Engineer: The target is an FMN-binding negative transcriptional regulator from Pseudomonadota.

Target sequence: MYCPDSFSEKRPEIVQELIRSHPLATIVSMGNDGLEANHIPLYLTFVQESQLVLQGHVARANDLWREGFSGSDVLVIFQGPQHYISPSWYITKAETGKVVPTWNYAIVHAYGLLKVRDNPDWIRQQMAALTDQQEQNLPRPWHVDDAPPEFTEQLIQQVVGIEIFVTRWIGKWKVSQNQSAGNRDSVNKNLRLQNQPDSAAMSKCILSACRND

Starting minibinder: SLEEKYRRVLRVLGYFSPEEALEFIRDMAKNFVRKMEKSGGKEIIEKLRRELRRFYSKIDFLMEKVRENGDSGGRKEVVELLRELFRIIKKFSR

In silico complex, binder last:
């Protein structure tokens, strides 16, 4: 991914939070007929407290896990907040007219090695971990154990686990940080006026980027 | 590059048990065969399969040793097998 230094997010805690809040990843891999993409919820965790891994599962019919795919390089994409930024939202439009439309976005590319996890106990643990992470803030969290055991075991047999050992990652936050304080304040004001969740999410990204350190 | 991939795999294998590492190395070899079958001539594929039969036998022998001993004594042999796999990949990727 092209990522100028001014847009580079290098803080692991910020990147990891985007992953946790946007767990439905795009996994890009090289299939038999060229590039393939799969959209799979992934659970972020660590091996030995230092090796970042992304854990999920796929249907057995999905070619991603097929024999010989362990050790394959994959690209994992997590898309965070995104929003169009109108030139009319800049105070410098009236001053110089030197304004252009753009898109703000926060995105993570994780590069890693795929490991196939065709083990029922591993799959059950992965399903429970991701489910608990997603349920924890709900009023009455659902747990994997709430389902009938035989039903759960039958579902586990229909899937295969995947684990991605992340070898490097790139965080790109293009969130008006290259703009003056006046322009950023005006953009935030206009995002709030939209009264939309996507606009509020982008306003939060802009504010967090300015809070550096 | 193939050397950069070797380094990445070597680092990642440091987080595996010896048994898991041997399974991973076997899977990488299978993936390479599958890739070669799409593009390779029949004679090249047969040479590759013969070399990998010996390689798989080394994996099987070390797997039994690791399961009997249950220790880190297989770590050097795992690294040697990984190096051998990458030598095979380099040889047949031309």
């Amino acid at each position: 991914m092209y990522c100028p230094d001014s847009f580079s997010e290098k803080r692991p805690e910020i990147v990891q939070e985007l992953i946790r809040s946007h767990p439905l990843a795009t996994i890009v891999s090289m299939g038999n007929d060229g590039l393939e993409a799969n959209h799979i919820p992934l659970y972020l965790t660590f091996v030995q407290e230092s090796q970042l891994v992304l854990q999920g599962h796929v249907a057995r019919a999905n070619d991603l896990w097929r024999e010989g795919f362990s050790g394959s390089d994959v690209l994992v994409i997590f898309q965070g907040p995104q929003h169009y930024i109108s030139p009319s939202w800049y105070i410098t439009k009236a001053e110089t007219g030197k304004v252009v439309p753009t898109w703000n976005y926060a995105i993570v590319h994780a590069y890693g090695l795929l490991k196939v996890r065709d083990n029922p106990d591993w799959i059950r643990q992965q399903m429970a971990a991701l489910t608990d992470q997603q349920e924890q803030n709900l009023p009455r969290p659902w747990h994997v154990d709430d389902a009938p055991p035989e039903f759960t075991e039958q579902l586990i047999q229909q899937v295969v686990g995947i684990e991605i050992f992340v070898t490097r990652w790139i965080g790109k936050w293009k969130v008006s940080q290259n703009q003056s304080a006046g322009n950023r304040d005006s953009v935030n004001k206009n995002l709030r006026l939209q009264n939309q969740p996507d606009s509020a999410a982008m306003s939060k990204c802009i504010l967090s980027a300015c809070r550096n350190d | 590059s193939l050397e950069e991939k070797y380094r990445r795999v070597l680092r990642v294998l440091g987080y595996f048990s010896p048994e898991e590492a041997l399974e991973f190395i076997r899977d990488m070899a299978k993936n390479f065969v599958r890739k070669m079958e799409k593009s390779g001539g029949k004679e090249i594929i047969e040479k590759l399969r013969r070399e990998l039969r010996r390689f798989y036998s080394k994996i099987d022998f070390l797997m039994e040793k690791v399961r009997e001993n249950g220790d880190s004594g297989g770590r050097k042999e795992v690294v040697e097998l990984l190096r051998e796999l990458f030598r095979i990949i380099k040889k047949f990727s031309r």

Analyst: All structures and outcomes here are computed predictions, with no binding measured.

Engineer: What does K5F+F16L+F24L+K30I do? Binder Lys5 bonds to target Gly71 and Asp73, Phe16 rests on target Lys115 and Phe165, Phe24 on target Ser70, Gly71 and Lys115, and Lys30 pairs with target Glu67.

Analyst: It ranks about level with the start, which remains the parent. Phe5 lies against target Asp73 and Leu113, both leucines keep most of the old packing, and Ile30 loses touch. Binder Glu23 gains a salt bridge to target Lys115, so new contacts may offset the lost ones.

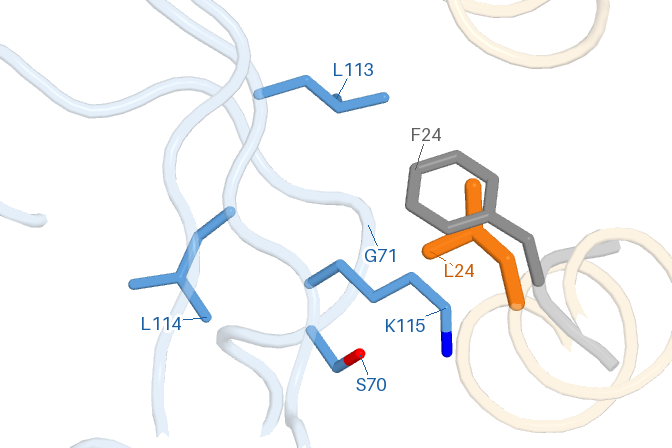
F24L near target Ser70, Gly71 and Lys115, with the old side chain gray, the new one orange and target residues blue. Dashes in these pictures mark polar contacts in a single prediction; a bond that most other predictions lack is treated as absent in the text.

Engineer: How about K5L+R11Y+V12M+M28N? Besides Lys5, this changes binder Arg11, which grazes target Thr167, Val12, on target Leu113 and Phe165, and Met28, on target Gly71.

Analyst: This variant scores far below the parent, and the binder shifts. Tyr11 spreads across target Gln51, Leu113, Phe165 and Thr167, Met12 moves to target Gly71, and Leu5 and Asn28 have no lasting partners. The larger side chains may displace the first helix from its hydrophobic seat.

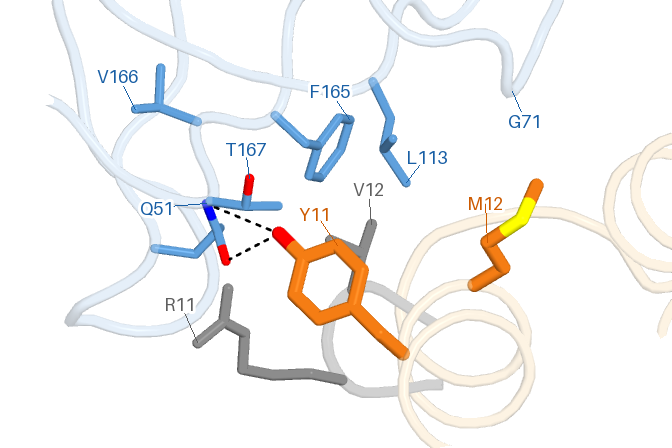
R11Y+V12M among target Gln51, Gly71, Leu113, Phe165 and Thr167.

Engineer: And R11F+F16V, at the binder's light contact with target Thr167 and its loop contact with target Lys115 and Phe165?

Analyst: It is expected to be a much weaker binder, with no reliable placement. Valine may be too short to bridge those target residues, or an aromatic ring may fit badly at position 11.

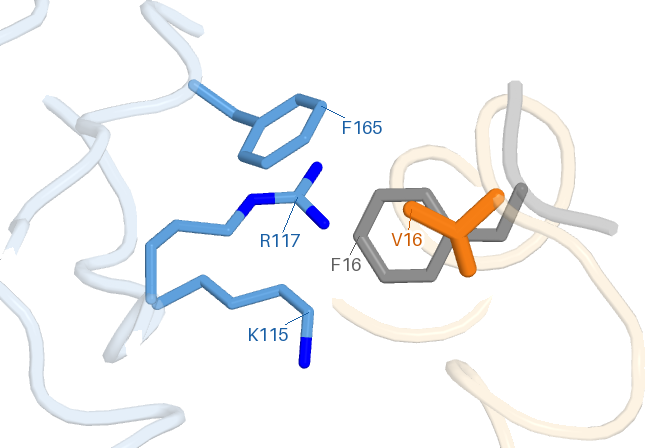
F16V beside target Lys115, Arg117 and Phe165.

Engineer: In E20D+K38M, binder Glu20 starts out paired with target Arg117, while Lys38 bonds to the backbone of target Asn32 and pairs with Asp33.

Analyst: The score is essentially unchanged, so the parent stays. Asp20 keeps the salt bridge and also touches target Lys115, while Met38 merely leans on target Asn32. A shorter acid apparently serves, and the charge at 38 looks dispensable.

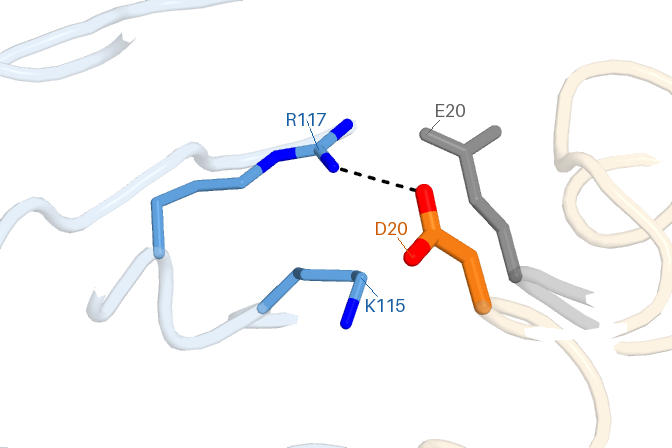
E20D with target Lys115 and Arg117.

Engineer: What about Y15E+M28F+N31V+R34Q? Binder Tyr15 lies on target Val47, Gln48 and Gln51 and hydrogen-bonds to Ser50. Met28 covers target Gly71, Asn31 bonds to target Gly68 and Ser72, and Arg34 to the target's Glu67 backbone.

Analyst: It ranks far lower, and its position on the target is uncertain. Glutamate lacks the ring's packing surface and valine has no side-chain hydrogen bonds, so both binder helices may lose their hold.

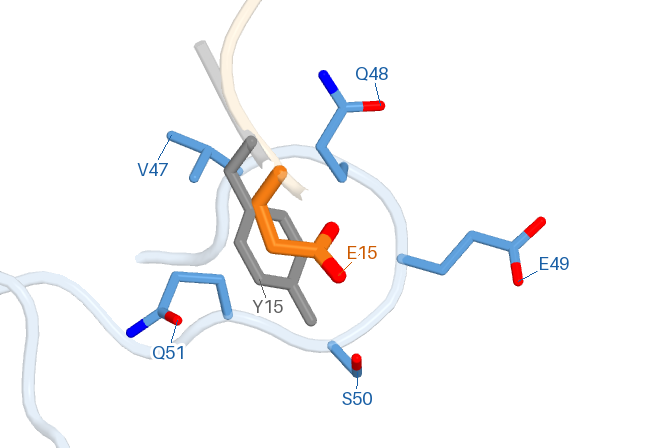
Y15E near target Val47, Gln48, Ser50 and Gln51.

Engineer: Take D27H+K30S. Binder Asp27 hydrogen-bonds to target Ser70, and Lys30 has its salt bridge with target Glu67.

Analyst: That is greatly inferior by the score, with no trustworthy binding arrangement. Since Lys30 is replaced without net cost in the K30I variant, suspicion falls on histidine, which may fit beside the target's serine less well than a compact carboxylate.

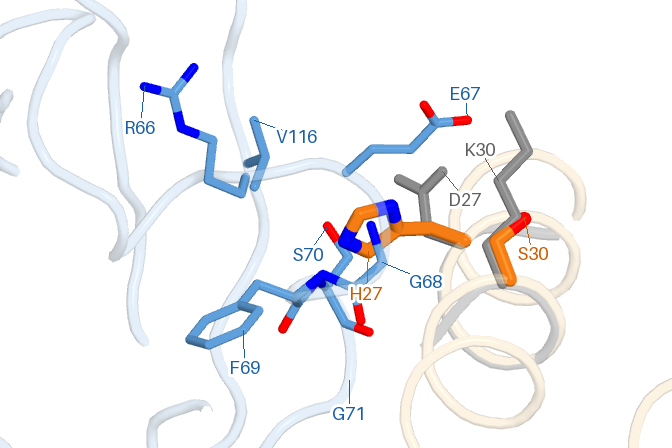
D27H+K30S laid onto the parent's pose, near target Glu67 and Ser70.

Engineer: How does V9L+R11M+Y15W+D27E fare? Binder Val9 touches target Leu113, Arg11 skims target Thr167, Tyr15 sits by target Val47 and Ser50, and Asp27 holds target Ser70.

Analyst: It scores far below the parent, and no dependable complex emerges. The substitutions at 9, 15 and 27 keep similar chemistry but add size, which suggests crowding, though none can be singled out.

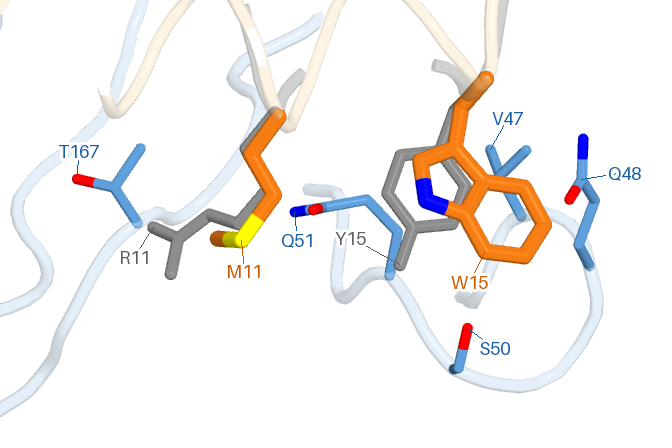
Y15W and R11M overlaid on the parent's pose, with target Val47, Gln48, Ser50, Gln51 and Thr167.

Engineer: Consider K5N+F16E, replacing the binder's lysine at target Gly71 and Asp73 and its ring against target Lys115 and Phe165.

Analyst: The variant ranks lower. Asn5 touches target Thr167 and Glu16 pairs with target Arg117, while binder Val12 loses target Leu113. The added salt bridge probably cannot make up for the missing hydrophobic cover.

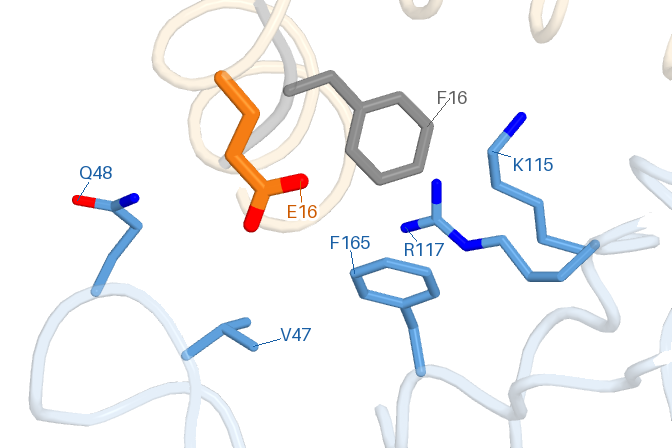
F16E among target Lys115, Arg117 and Phe165.

Engineer: What happens with V9T+R11E+P18A+R83E? Binder Val9 meets target Leu113 and Arg11 brushes target Thr167, while Pro18 and Arg83 have no regular target contact.

Analyst: It is predicted to be a weaker binder. Thr9 still meets target Leu113, the other new residues stay clear, and binder Lys5 loses its bond to target Gly71. These small differences don't readily explain the drop.

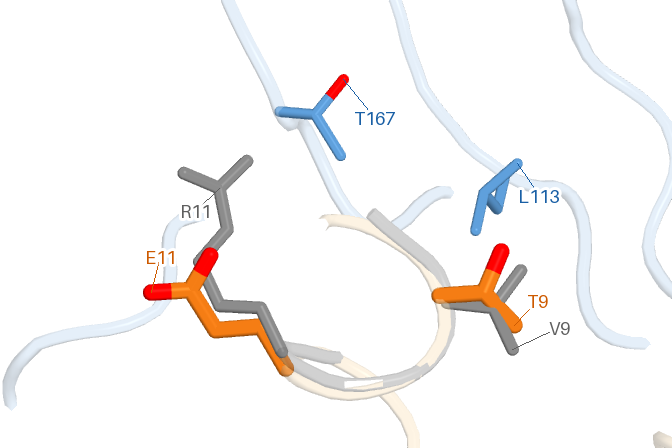
V9T+R11E with target Leu113 and Thr167.

Engineer: With E20H+K38N, the binder's partners at stake are target Arg117 for Glu20, and target Asn32 and Asp33 for Lys38.

Analyst: The score falls far below the parent's. His20 has no stable contact, Asn38 hydrogen-bonds to target Asn32, and binder Asn31 and Arg34 lose their bonds to the target backbone. Because E20D+K38M tolerates an uncharged residue at 38, losing the acid at 20 is the likelier cause.

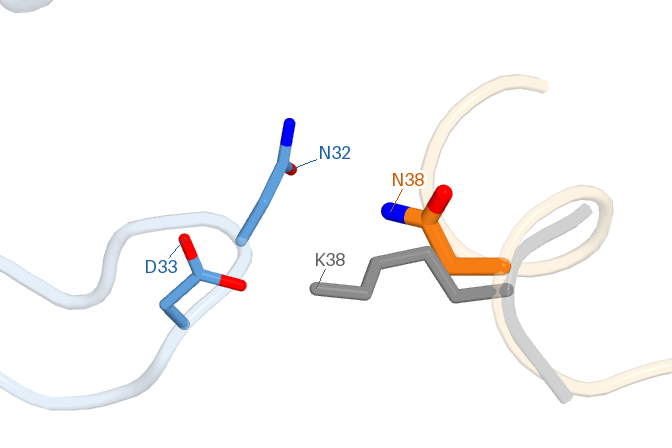
K38N beside target Asn32 and Asp33.

Engineer: And G14H+Y15I? Binder Gly14 only just reaches target Gln48, and Tyr15 contacts target Val47, Gln48, Ser50 and Gln51.

Analyst: It is inferior by the score. His14 finds no partner. Ile15 touches target Gln48, Gln51 and Phe165 and bonds to Gln48 through its backbone, but gives up Val47 and Ser50. Isoleucine seems to lack tyrosine's reach, though replacing glycine may also matter.

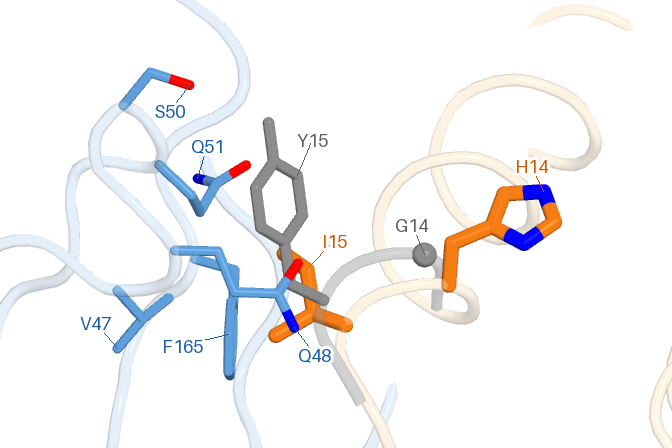
Y15I and G14H near target Val47, Gln48, Ser50, Gln51 and Phe165.

Engineer: What of K5E+Y15F? Binder Lys5 pairs with target Asp73, and Tyr15 hydrogen-bonds to target Ser50.

Analyst: This one ranks far lower and has no convincing docked position. Glu5 could repel target Asp73, and Phe15 lacks the hydroxyl. The K5F variant loses both original bonds yet holds level, so repulsion is a plausible extra penalty.

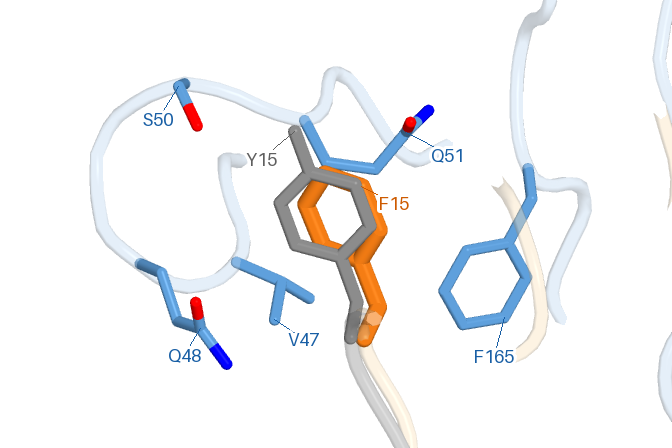
Y15F superimposed on the parent's pose, near target Val47, Gln48, Ser50 and Gln51.

Engineer: How about V12R+M28F+N31L+R34Q? Binder Val12 nestles against target Leu113 and Phe165, while Met28, Asn31 and Arg34 line the target stretch from Glu67 to Ser72.

Analyst: Much weaker binding is expected, and the placement is unresolved. Arginine would bring a long, charged group into a hydrophobic patch. However, M28F+R34Q also appears in an earlier low-ranking variant, so the trouble could lie there.

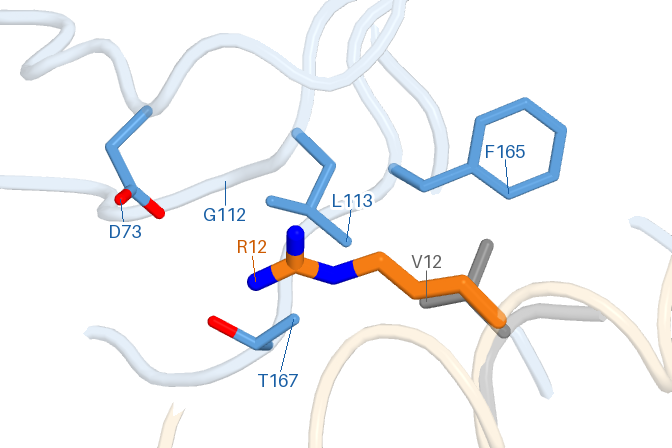
V12R placed on the parent's pose, near target Asp73, Leu113, Phe165 and Thr167.

Engineer: Next is V9T+F16M+E20D+F55L. Binder Val9 touches target Leu113, Phe16 target Lys115 and Phe165, and Glu20 target Arg117. Phe55, in the third helix, has no persistent target contact.

Analyst: It scores above the parent and replaces it. Thr9 hardly reaches target Leu113, Met16 preserves the loop's packing, and Asp20 contacts both target Lys115 and Arg117. Binder Glu23 also pairs with target Lys115. Flexible methionine flanked by acids may suit this partly greasy, partly basic surface, but no substitution is isolated, and Leu55 could act through the fold.

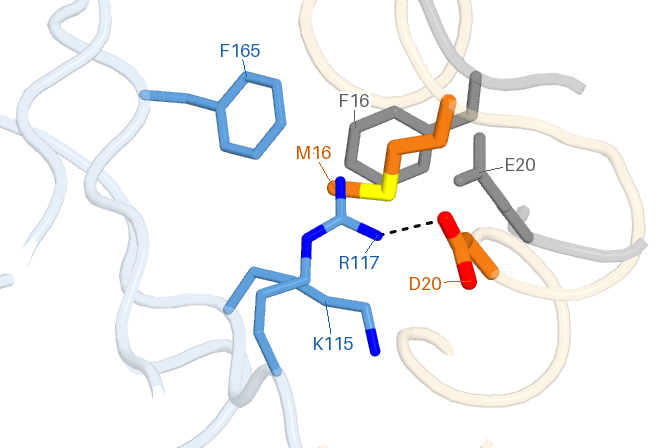
F16M+E20D against target Lys115, Arg117 and Phe165.

Engineer: On that parent, what does D20P+E23Y+D27S+R34F do? Binder Asp20 pairs with target Arg117 and Glu23 with target Lys115, while Asp27 bonds to target Ser70 and Arg34 to the target's Glu67 backbone.

Analyst: It is far inferior by the score, without a credible pose. Removing the acids facing the target's basic patch is probably costly, and proline may distort the second helix.

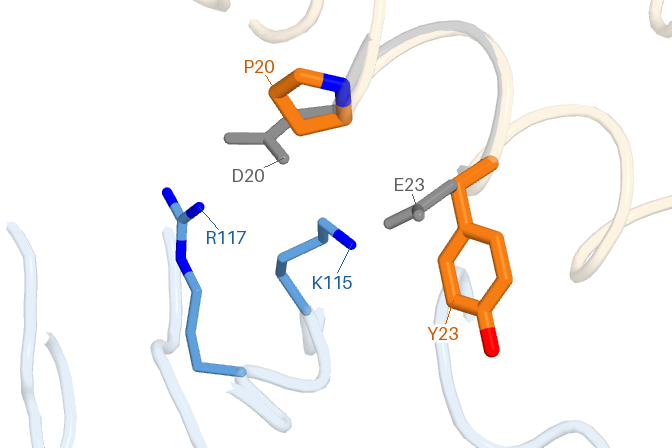
D20P+E23Y mapped onto the parent's pose, beside target Lys115 and Arg117.

Engineer: And T9V+M28V? Binder Thr9 is at the edge of contact with target Leu113, and Met28 lies over target Gly71.

Analyst: The variant ranks higher and becomes the parent. Val9 restores packing on target Leu113, and Val28 still covers target Gly71. Binder Lys30 regains its salt bridge to target Glu67, and Asn31 shifts its packing from target Gly68 to Ser72. Valine probably suits leucine better than polar threonine does, and a smaller residue at 28 may let the helix settle, though their shares are unknown.

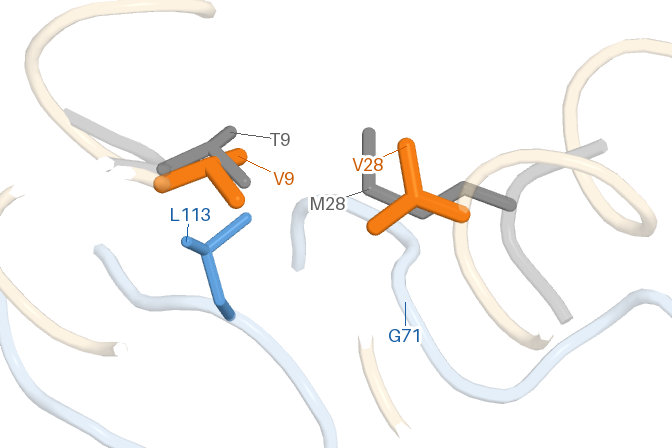
M28V and T9V with target Gly71 and Leu113.

Engineer: What about F24L+K30N+N31S+R34K? Binder Phe24 now spans target Gly71, Leu113 and Lys115, and Lys30 pairs with target Glu67. Asn31 bonds to the target backbone at Gly68, and Arg34 at Met30 and Gly68.

Analyst: It scores well below the parent, a large drop. Leu24 retains only target Leu113, Asn30 disengages, Ser31 keeps the Gly68 bond, and Lys34 simply rests on target Glu67. F24L and a change at 30 are tolerated in the first variant, so thinner contacts at 31 and 34 may matter more.

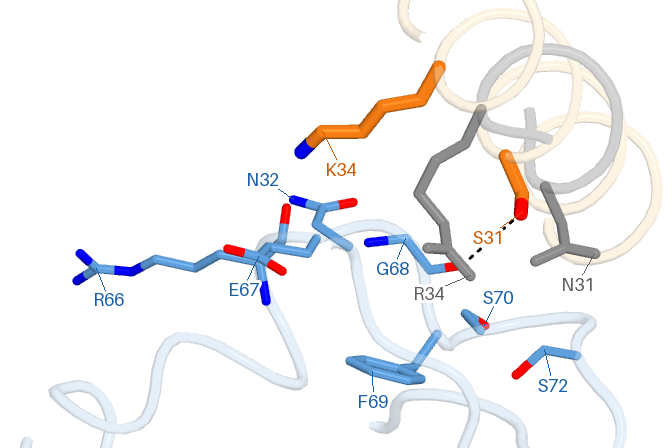
R34K and N31S near target Glu67, Gly68, Phe69 and Ser72.

Engineer: Which design is best overall?

Analyst: The one carrying F16M+E20D+M28V+F55L relative to the start. It ranks higher than the starting design and has a confidently predicted interface.

Final sequence: SLEEKYRRVLRVLGYMSPEDALEFIRDVAKNFVRKMEKSGGKEIIEKLRRELRRLYSKIDFLMEKVRENGDSGGRKEVVELLRELFRIIKKFSR

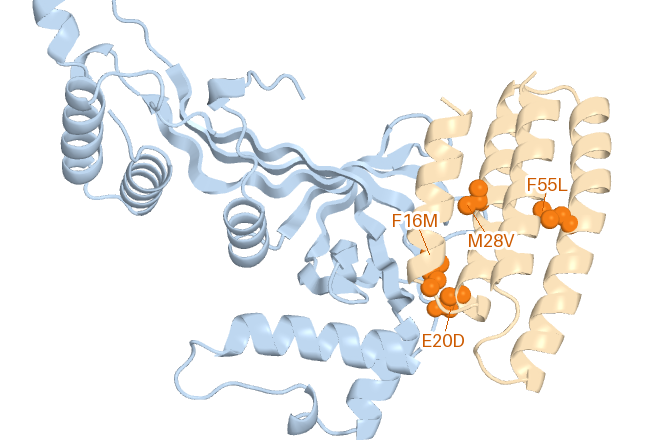
The final complex, with the target pale blue, the binder pale orange and side chains that differ from the start as orange spheres.

Engineer: So what does this target want from a binder?

Analyst: The predictions favor compact hydrophobic side chains on its strands: binder Val9 and Val12 at target Leu113, and Val28 over target Gly71. Position 16 suits a longer nonpolar residue, such as methionine, across target Lys115 and Phe165, with Phe24 packing nearby. Binder Tyr15 covers target Val47, Gln48 and Gln51 and reaches Ser50.

Around that core, they favor an acid at binder position 20 for target Arg117, Asp27 for target Ser70, and Asn31 and Arg34 for the target backbone around Gly68. Binder Lys5 and Arg8 complement target Asp73, and Arg11 bonds to the target's Thr167 backbone. Binder positions 5, 30 and 38 tolerate some uncharged replacements.

They disfavor an acid facing target Asp73, added bulk at binder position 12, a charged or very short residue at 16, and replacing binder Arg11, Tyr15, Asp27, Asn31 or Arg34. Every variant changes several residues, so these preferences are inferences from combinations.